Biochemist: The target is a DNA-directed DNA polymerase from Pseudomonadota.

Its sequence is: MVTESEPVSISRETTFERDLHPVHDKAELGAIFTRLCEQVAGDLQRKGYVGKTIGIKLRYDTFKSVTRDQTLDAFTADARTIRQTAGLCLKRVDLTRRLRLLGVRVGSLAKASDNPEIELKLAHPSARRSSSATQSIAETPQLF

The starting minibinder is: MTPEEISALEYRLFWEAYRPLFRLSERIAPSLSPDQQNEIRSGMWDVWVAFDEAMEARERANAQ

Structural biologist: All the structures and outcomes here are computed predictions, with no experimental check behind them.

Biochemist: How does the candidate with Arg41→Gln, in the binder's second helix, fare?

Structural biologist: It is predicted to bind worse, so the starting design remains the current lead. Binder Arg41 rests against target Arg12 despite their shared positive charge. Glutamine removes that repulsion but cannot be placed reliably, so I can only suggest that the arginine's packing outweighs its electrostatic cost.

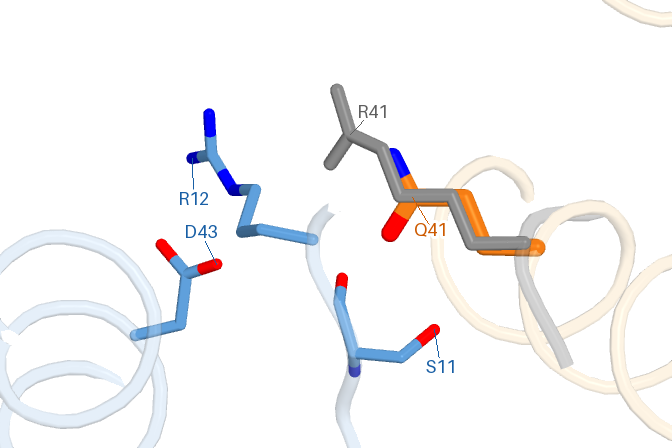
Binder Arg41→Gln, with the old side chain in gray, the new one in orange, and target Ser11, Arg12 and Asp43 in blue. Each close-up shows one of several predicted models, with close polar atoms joined by dashes; the discussion ignores those that don't recur across predictions.

Biochemist: What about Pro34→Asp, near the start of that helix?

Structural biologist: That is predicted to be beneficial, and it becomes the current lead. The proline only grazes target Lys47, whereas the aspartate forms a salt bridge with target Arg46. The gain probably comes from offering a negative charge to this basic stretch of target helix.

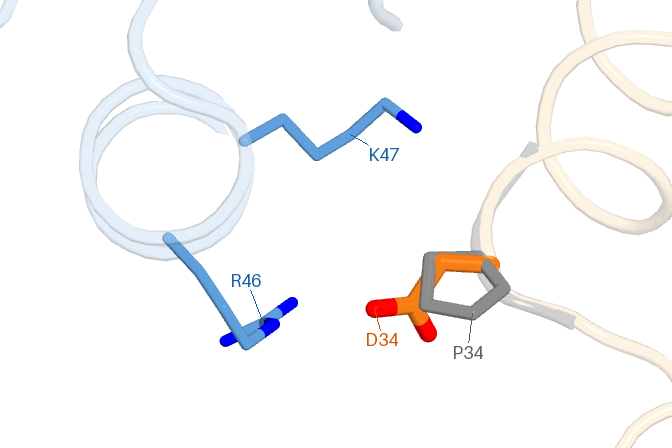
Binder Pro34→Asp with target Arg46 and Lys47.

Biochemist: And Asp52→Tyr, farther along the second helix?

Structural biologist: This candidate is far less likely to bind, by the model. Asp52 sits against target Ser65 and hydrogen-bonds to it. The tyrosine version has no dependable structure, though a bulky ring may be a poor fit for that close polar contact.

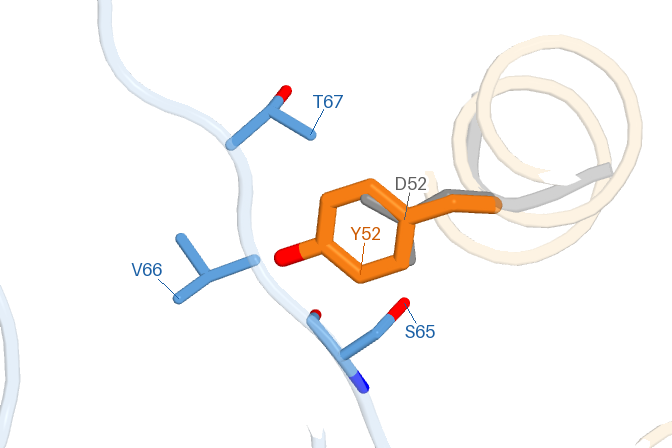
Binder Asp52→Tyr, overlaid on the earlier design's pose, with target Ser65, Val66 and Thr67.

Biochemist: What does Trp15→Asp do in the first helix?

Structural biologist: It is predicted to bind far better and is carried forward. Tryptophan lies against target Thr15, Arg59, Phe63, Arg100 and Leu101. Aspartate covers less surface, but still touches Arg59 and Phe63 and makes salt bridges with Arg59 and Arg100. That charge pairing seems to outweigh both the lost packing and a new approach of binder Arg19 to the similarly charged target Arg100.

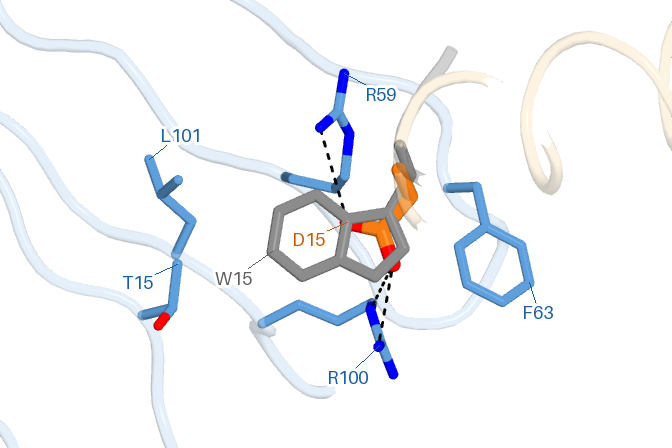
Binder Trp15→Asp with target Thr15, Arg59, Phe63, Arg100 and Leu101.

Biochemist: How about Tyr11→Asp, one turn earlier?

Structural biologist: The change is predicted to be strongly deleterious. Tyr11 leans on target Phe63 and Lys64, whose ring and long side chain suit an aromatic partner. Aspartate presumably cannot replace that surface, although its position is uncertain.

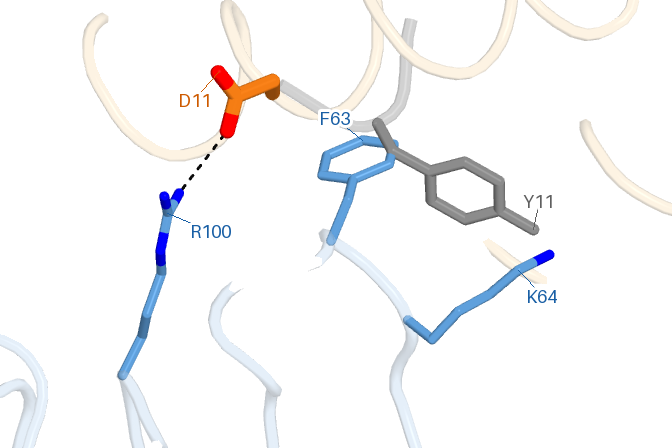
Binder Tyr11→Asp with target Phe63, Lys64 and Arg100.

Biochemist: What happens with Ser42→His in the second helix?

Structural biologist: It is predicted to bind much worse. Ser42 only brushes target Ser9, so lost contact hardly explains the result. There may be too little room for histidine, but the model offers no trustworthy arrangement to confirm that.

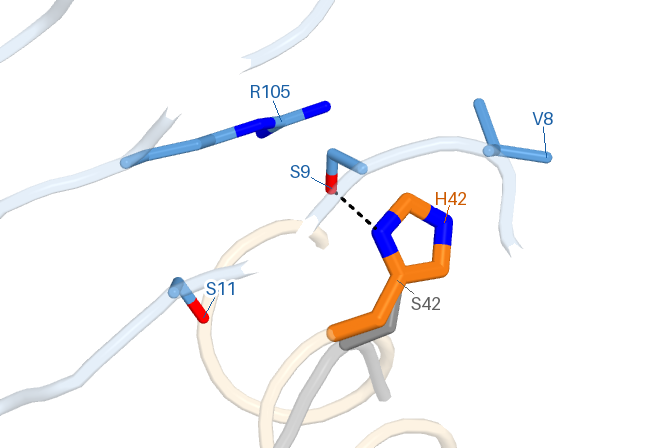
Binder Ser42→His with target Val8, Ser9, Ser11 and Arg105.

Biochemist: And Glu59→Asp, toward the end of that helix?

Structural biologist: That is predicted to be harmful. Glu59 forms a salt bridge with target Lys64, which aspartate scarcely reaches. The charge is the same but the side chain is one carbon shorter, so length appears to matter.

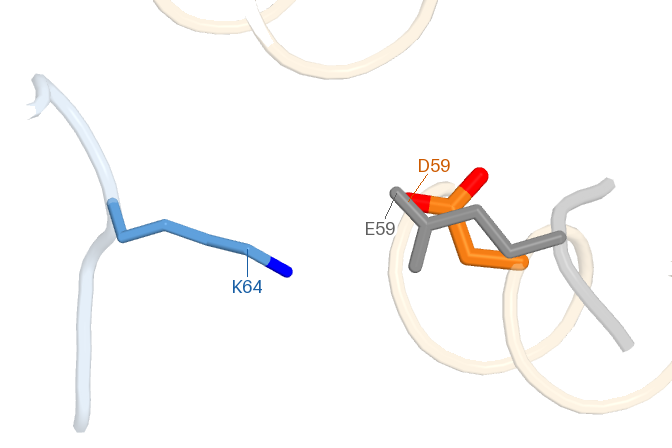
Binder Glu59→Asp with target Lys64.

Biochemist: How does Tyr18→Ile in the first helix compare with the current lead?

Structural biologist: By the model, it is much less likely to bind. Tyr18 hydrogen-bonds to target Glu13 and Lys57 and rests against Leu101. The variant's placement is unresolved, but isoleucine's side chain cannot form hydrogen bonds, which is a plausible cause.

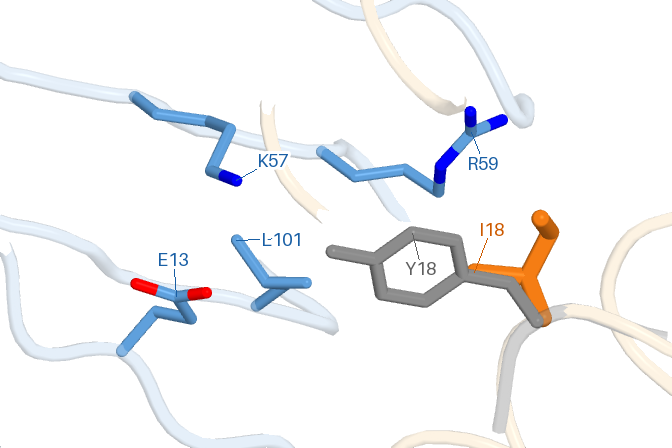
Binder Tyr18→Ile with target Glu13, Lys57, Arg59 and Leu101.

Biochemist: What about Tyr11→Arg?

Structural biologist: This candidate is predicted to bind far worse. It gives up the tyrosine's contact with target Phe63 and Lys64, and no clear arrangement emerges instead. As with aspartate, I suspect the missing ring, and a positive charge near Lys64 could add to the cost.

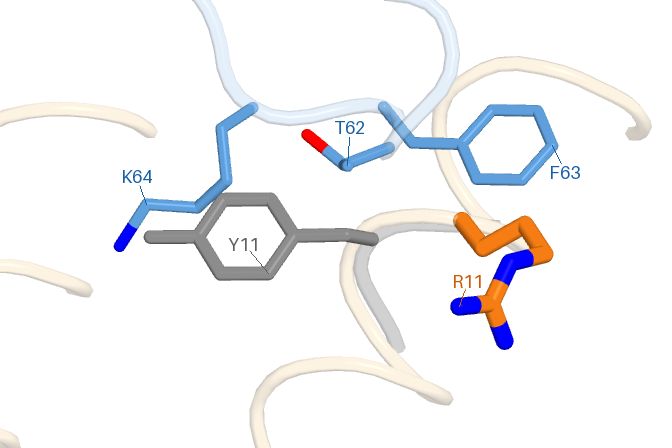
Binder Tyr11→Arg, overlaid on the earlier design's pose, with target Thr62, Phe63 and Lys64.

Biochemist: Back at binder position 15, what does Asp15→His do?

Structural biologist: It is predicted to be very harmful. Histidine is mostly uncharged and would not reproduce the aspartate's salt bridges with target Arg59 and Arg100. The model cannot settle where it sits, so it is unclear why nothing compensates.

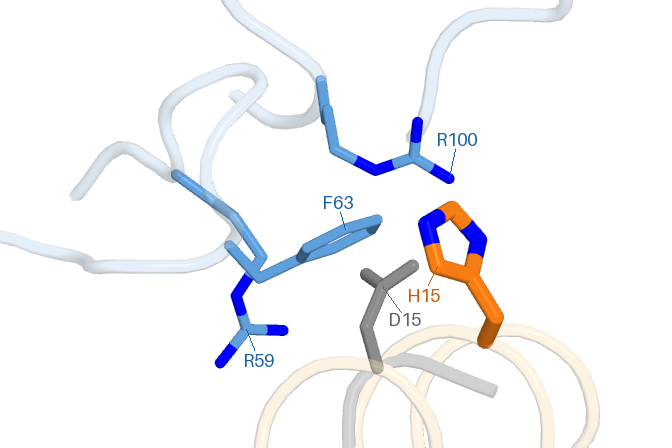
Binder Asp15→His, overlaid on the earlier design's pose, with target Arg59, Phe63 and Arg100.

Biochemist: And Asp52→Thr in the second helix?

Structural biologist: That candidate is predicted to bind much worse. Asp52 hydrogen-bonds to target Ser65, while threonine's contacts are uncertain. Since both this small residue and tyrosine fare badly, bulk alone is an unlikely explanation, and the carboxylate's charge or geometry may be what counts.

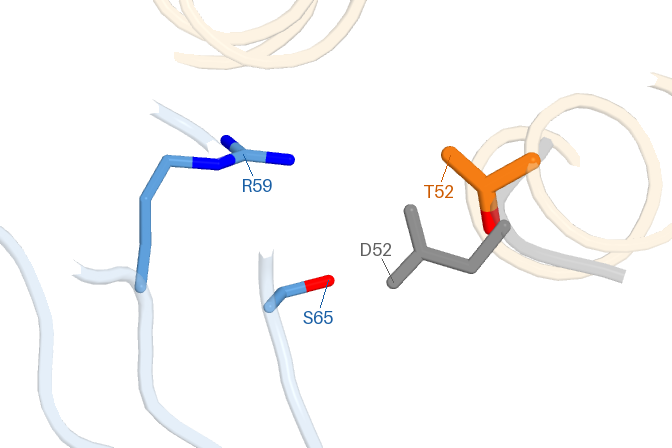
Binder Asp52→Thr, overlaid on the earlier design's pose, with target Arg59 and Ser65.

Biochemist: How does Asp15→Tyr fare?

Structural biologist: It is predicted to be about neutral, and the current lead keeps Asp15. Tyrosine loses the aspartate's salt bridges, but lies against target Arg59, Phe63, Arg100 and Leu101 and hydrogen-bonds to the Arg100 backbone. Meanwhile, binder Asp52 gains a salt bridge with target Arg59, and binder Arg19 is no longer close to target Arg100. These gains seem to balance the loss.

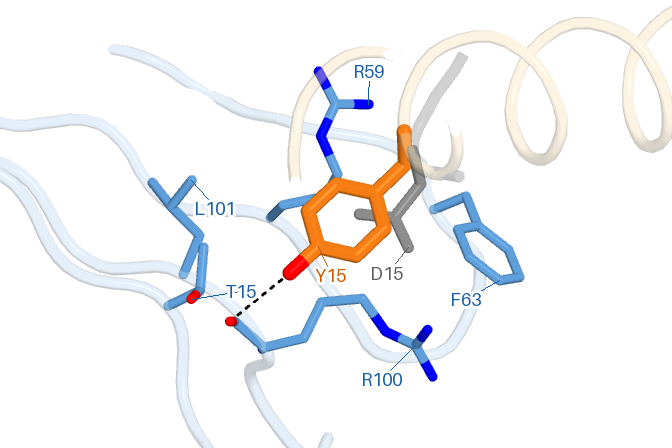
Binder Asp15→Tyr with target Thr15, Arg59, Phe63, Arg100 and Leu101.

Biochemist: What about Asp15→Ile?

Structural biologist: The model makes it far less likely to bind, and gives no reliable structure. Isoleucine's side chain can supply neither aspartate's salt bridges with target Arg59 and Arg100 nor tyrosine's hydrogen bond. This suggests the site rewards a well-placed polar group.

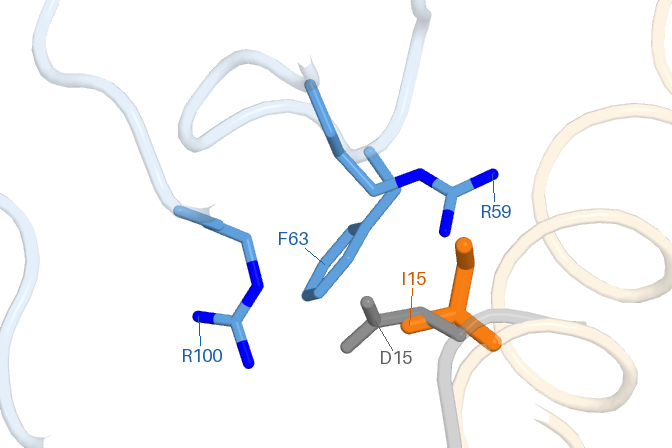
Binder Asp15→Ile, overlaid on the earlier design's pose, with target Arg59, Phe63 and Arg100.

Biochemist: And Tyr11→Glu?

Structural biologist: That is predicted to be highly deleterious. Glutamate could in principle pair with target Lys64, but no convincing placement appears. With aspartate, arginine and glutamate all faring badly, the likely common cause is losing the ring against target Phe63 and Lys64.

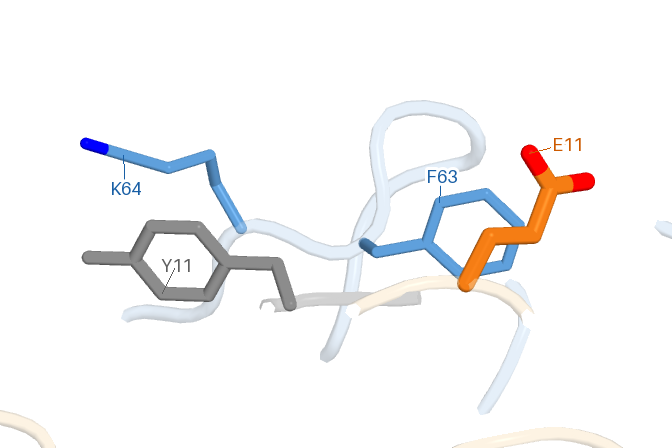
Binder Tyr11→Glu, overlaid on the earlier design's pose, with target Phe63 and Lys64.

Biochemist: What happens with Trp48→Asp in the second helix?

Structural biologist: It is predicted to be helpful, and this candidate becomes the current lead. Tryptophan covers target Lys57, Leu58, Arg59, Ser65 and Leu101. Aspartate stays against Lys57 and forms salt bridges with it and Arg59, while binder Asp52 gains a hydrogen bond to the target's Ser65 backbone. In exchange, Asp48 sits near the negative target Glu13, binder Phe14 loses contact with target Arg59, and binder Tyr18 no longer rests against Glu13. On balance, matching the positive charges appears to be worth more.

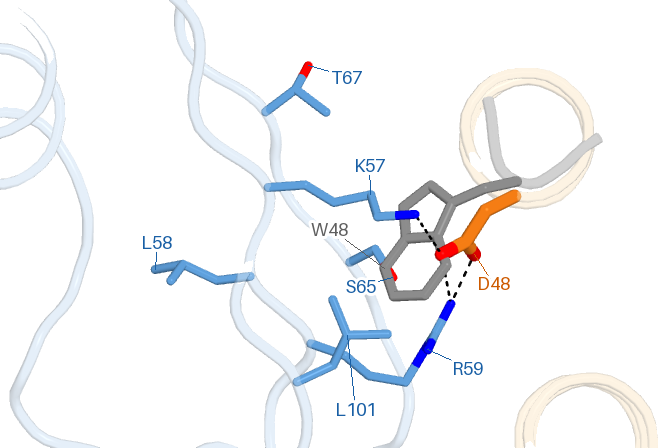
Binder Trp48→Asp with target Lys57, Leu58, Arg59, Ser65, Thr67 and Leu101.

Biochemist: How about Asn38→Tyr, earlier in that helix?

Structural biologist: The change is predicted to be harmless, with no clear gain, so Asn38 stays. Asparagine hydrogen-bonds to the backbone of target Ser9. Tyrosine instead bonds to the backbone of target Asp43 and lies against Asp43 and Lys47, apparently an even trade.

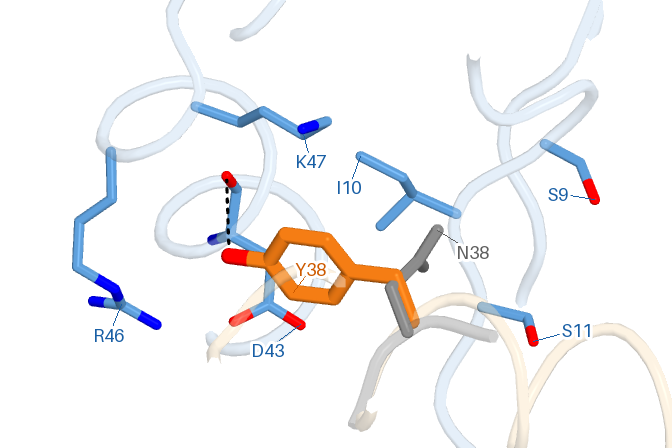
Binder Asn38→Tyr with target Ser9, Ile10, Ser11, Asp43, Arg46 and Lys47.

Biochemist: What does Asp15→Ile do now that the binder carries Asp48?

Structural biologist: It is again predicted to bind far worse. Isoleucine touches only target Phe63, without the salt bridges to Arg59 and Arg100. Binder Tyr11 and Arg12 also lose contact with Phe63, and binder Tyr18 trades its hydrogen bond to target Glu13 for one to Arg59. Binder Tyr11 now bonds to the target's Lys64 backbone and binder Asn38 meets target Ile10, but these additions do not seem to compensate.

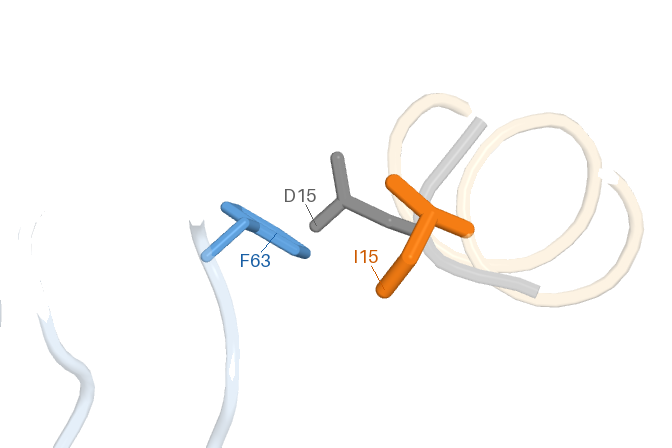
Binder Asp15→Ile, with the old binder overlaid on the new pose, beside target Phe63.

Biochemist: And Asp48→Tyr?

Structural biologist: This candidate is less likely to bind, by the model. Tyrosine contacts target Lys57, Arg59, Ser65 and Leu101 and hydrogen-bonds to the Leu58 backbone. Binder Phe14 and Tyr18 regain their packing against target Arg59 and Glu13, respectively. However, the Asp48 salt bridges disappear, as does binder Asp52's bond to the Ser65 backbone. As with tryptophan, charge seems more valuable here than aromatic coverage.

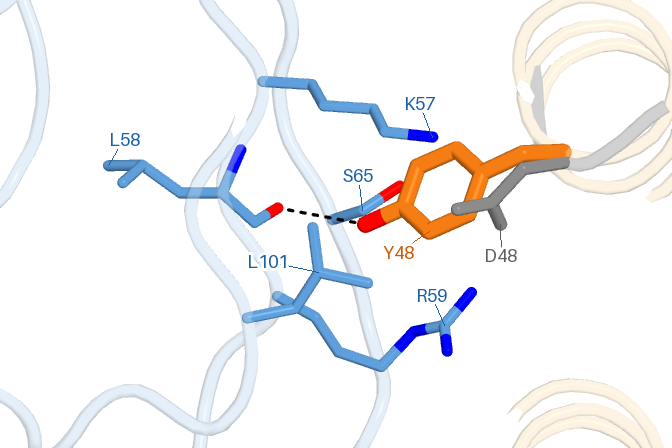
Binder Asp48→Tyr with target Lys57, Leu58, Arg59, Ser65 and Leu101.

Biochemist: How does Asn38→Met fare?

Structural biologist: It is predicted to be roughly neutral and is not kept. Methionine replaces the hydrogen bond to target Ser9 with packing against target Ile10, Asp43 and Lys47, while binder Glu59 loses its salt bridge with target Lys64. Position 38 seems able to use quite different side chains.

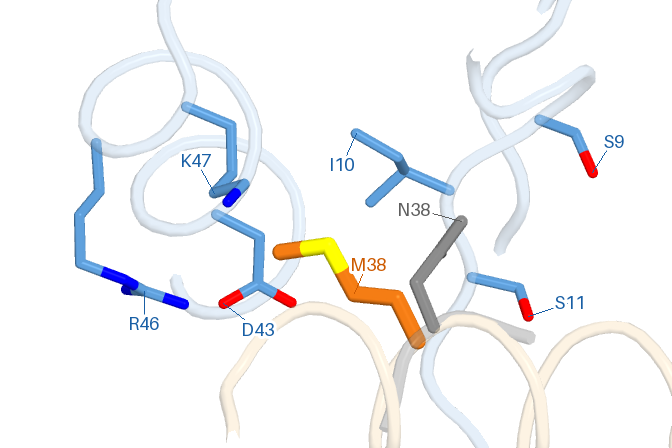
Binder Asn38→Met with target Ser9, Ile10, Ser11, Asp43, Arg46 and Lys47.

Biochemist: Which candidate ranks best overall?

Structural biologist: The one combining Pro34→Asp, Trp15→Asp and Trp48→Asp. It is predicted to bind far better than the start, and its interface is modelled with confidence.

Its sequence is: MTPEEISALEYRLFDEAYRPLFRLSERIAPSLSDDQQNEIRSGMWDVDVAFDEAMEARERANAQ

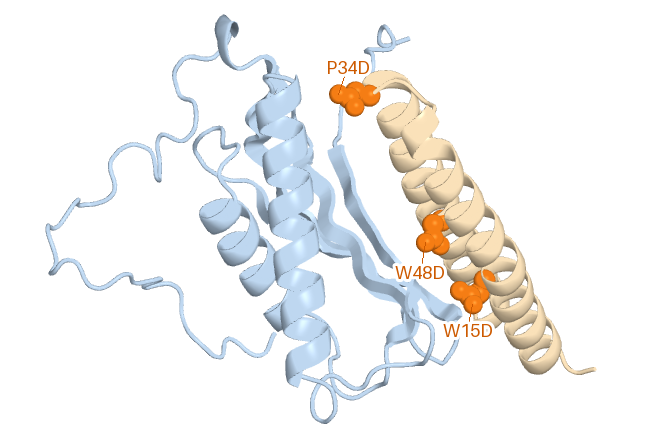
The whole final complex, with the target in pale blue, the binder in pale orange, and the side chains that differ from the start as orange spheres.

Biochemist: So what does this target want from a binder?

Structural biologist: The predictions favor acidic side chains facing its arginines and lysines. Binder Asp15 pairs with target Arg59 and Arg100, Asp48 with target Lys57 and Arg59, and Asp34 with target Arg46. Position 59 does better with glutamate's reach toward target Lys64, and position 52 favors aspartate beside target Ser65.

They also favor particular aromatic residues: binder Tyr11 against target Phe63 and Lys64, and Tyr18 bonding to target Glu13 and Lys57. Tyrosine serves about as well as aspartate at position 15, at least alongside Trp48, and position 38 accepts asparagine, tyrosine or methionine. Binder Phe22 and Trp45 lie across the target's strands, and binder Asp35 and Asp46 pair with target Lys47 and Arg105, respectively, though no candidate tests their importance.

The predictions argue against a charged residue at binder position 11, isoleucine at 15 or 18, histidine at 15 or 42, glutamine at 41, and threonine or tyrosine at 52. More contact surface is no guarantee of a gain either: tryptophan at 15, and tryptophan or tyrosine at 48, touch more of the target yet are predicted to bind worse than a well-placed aspartate.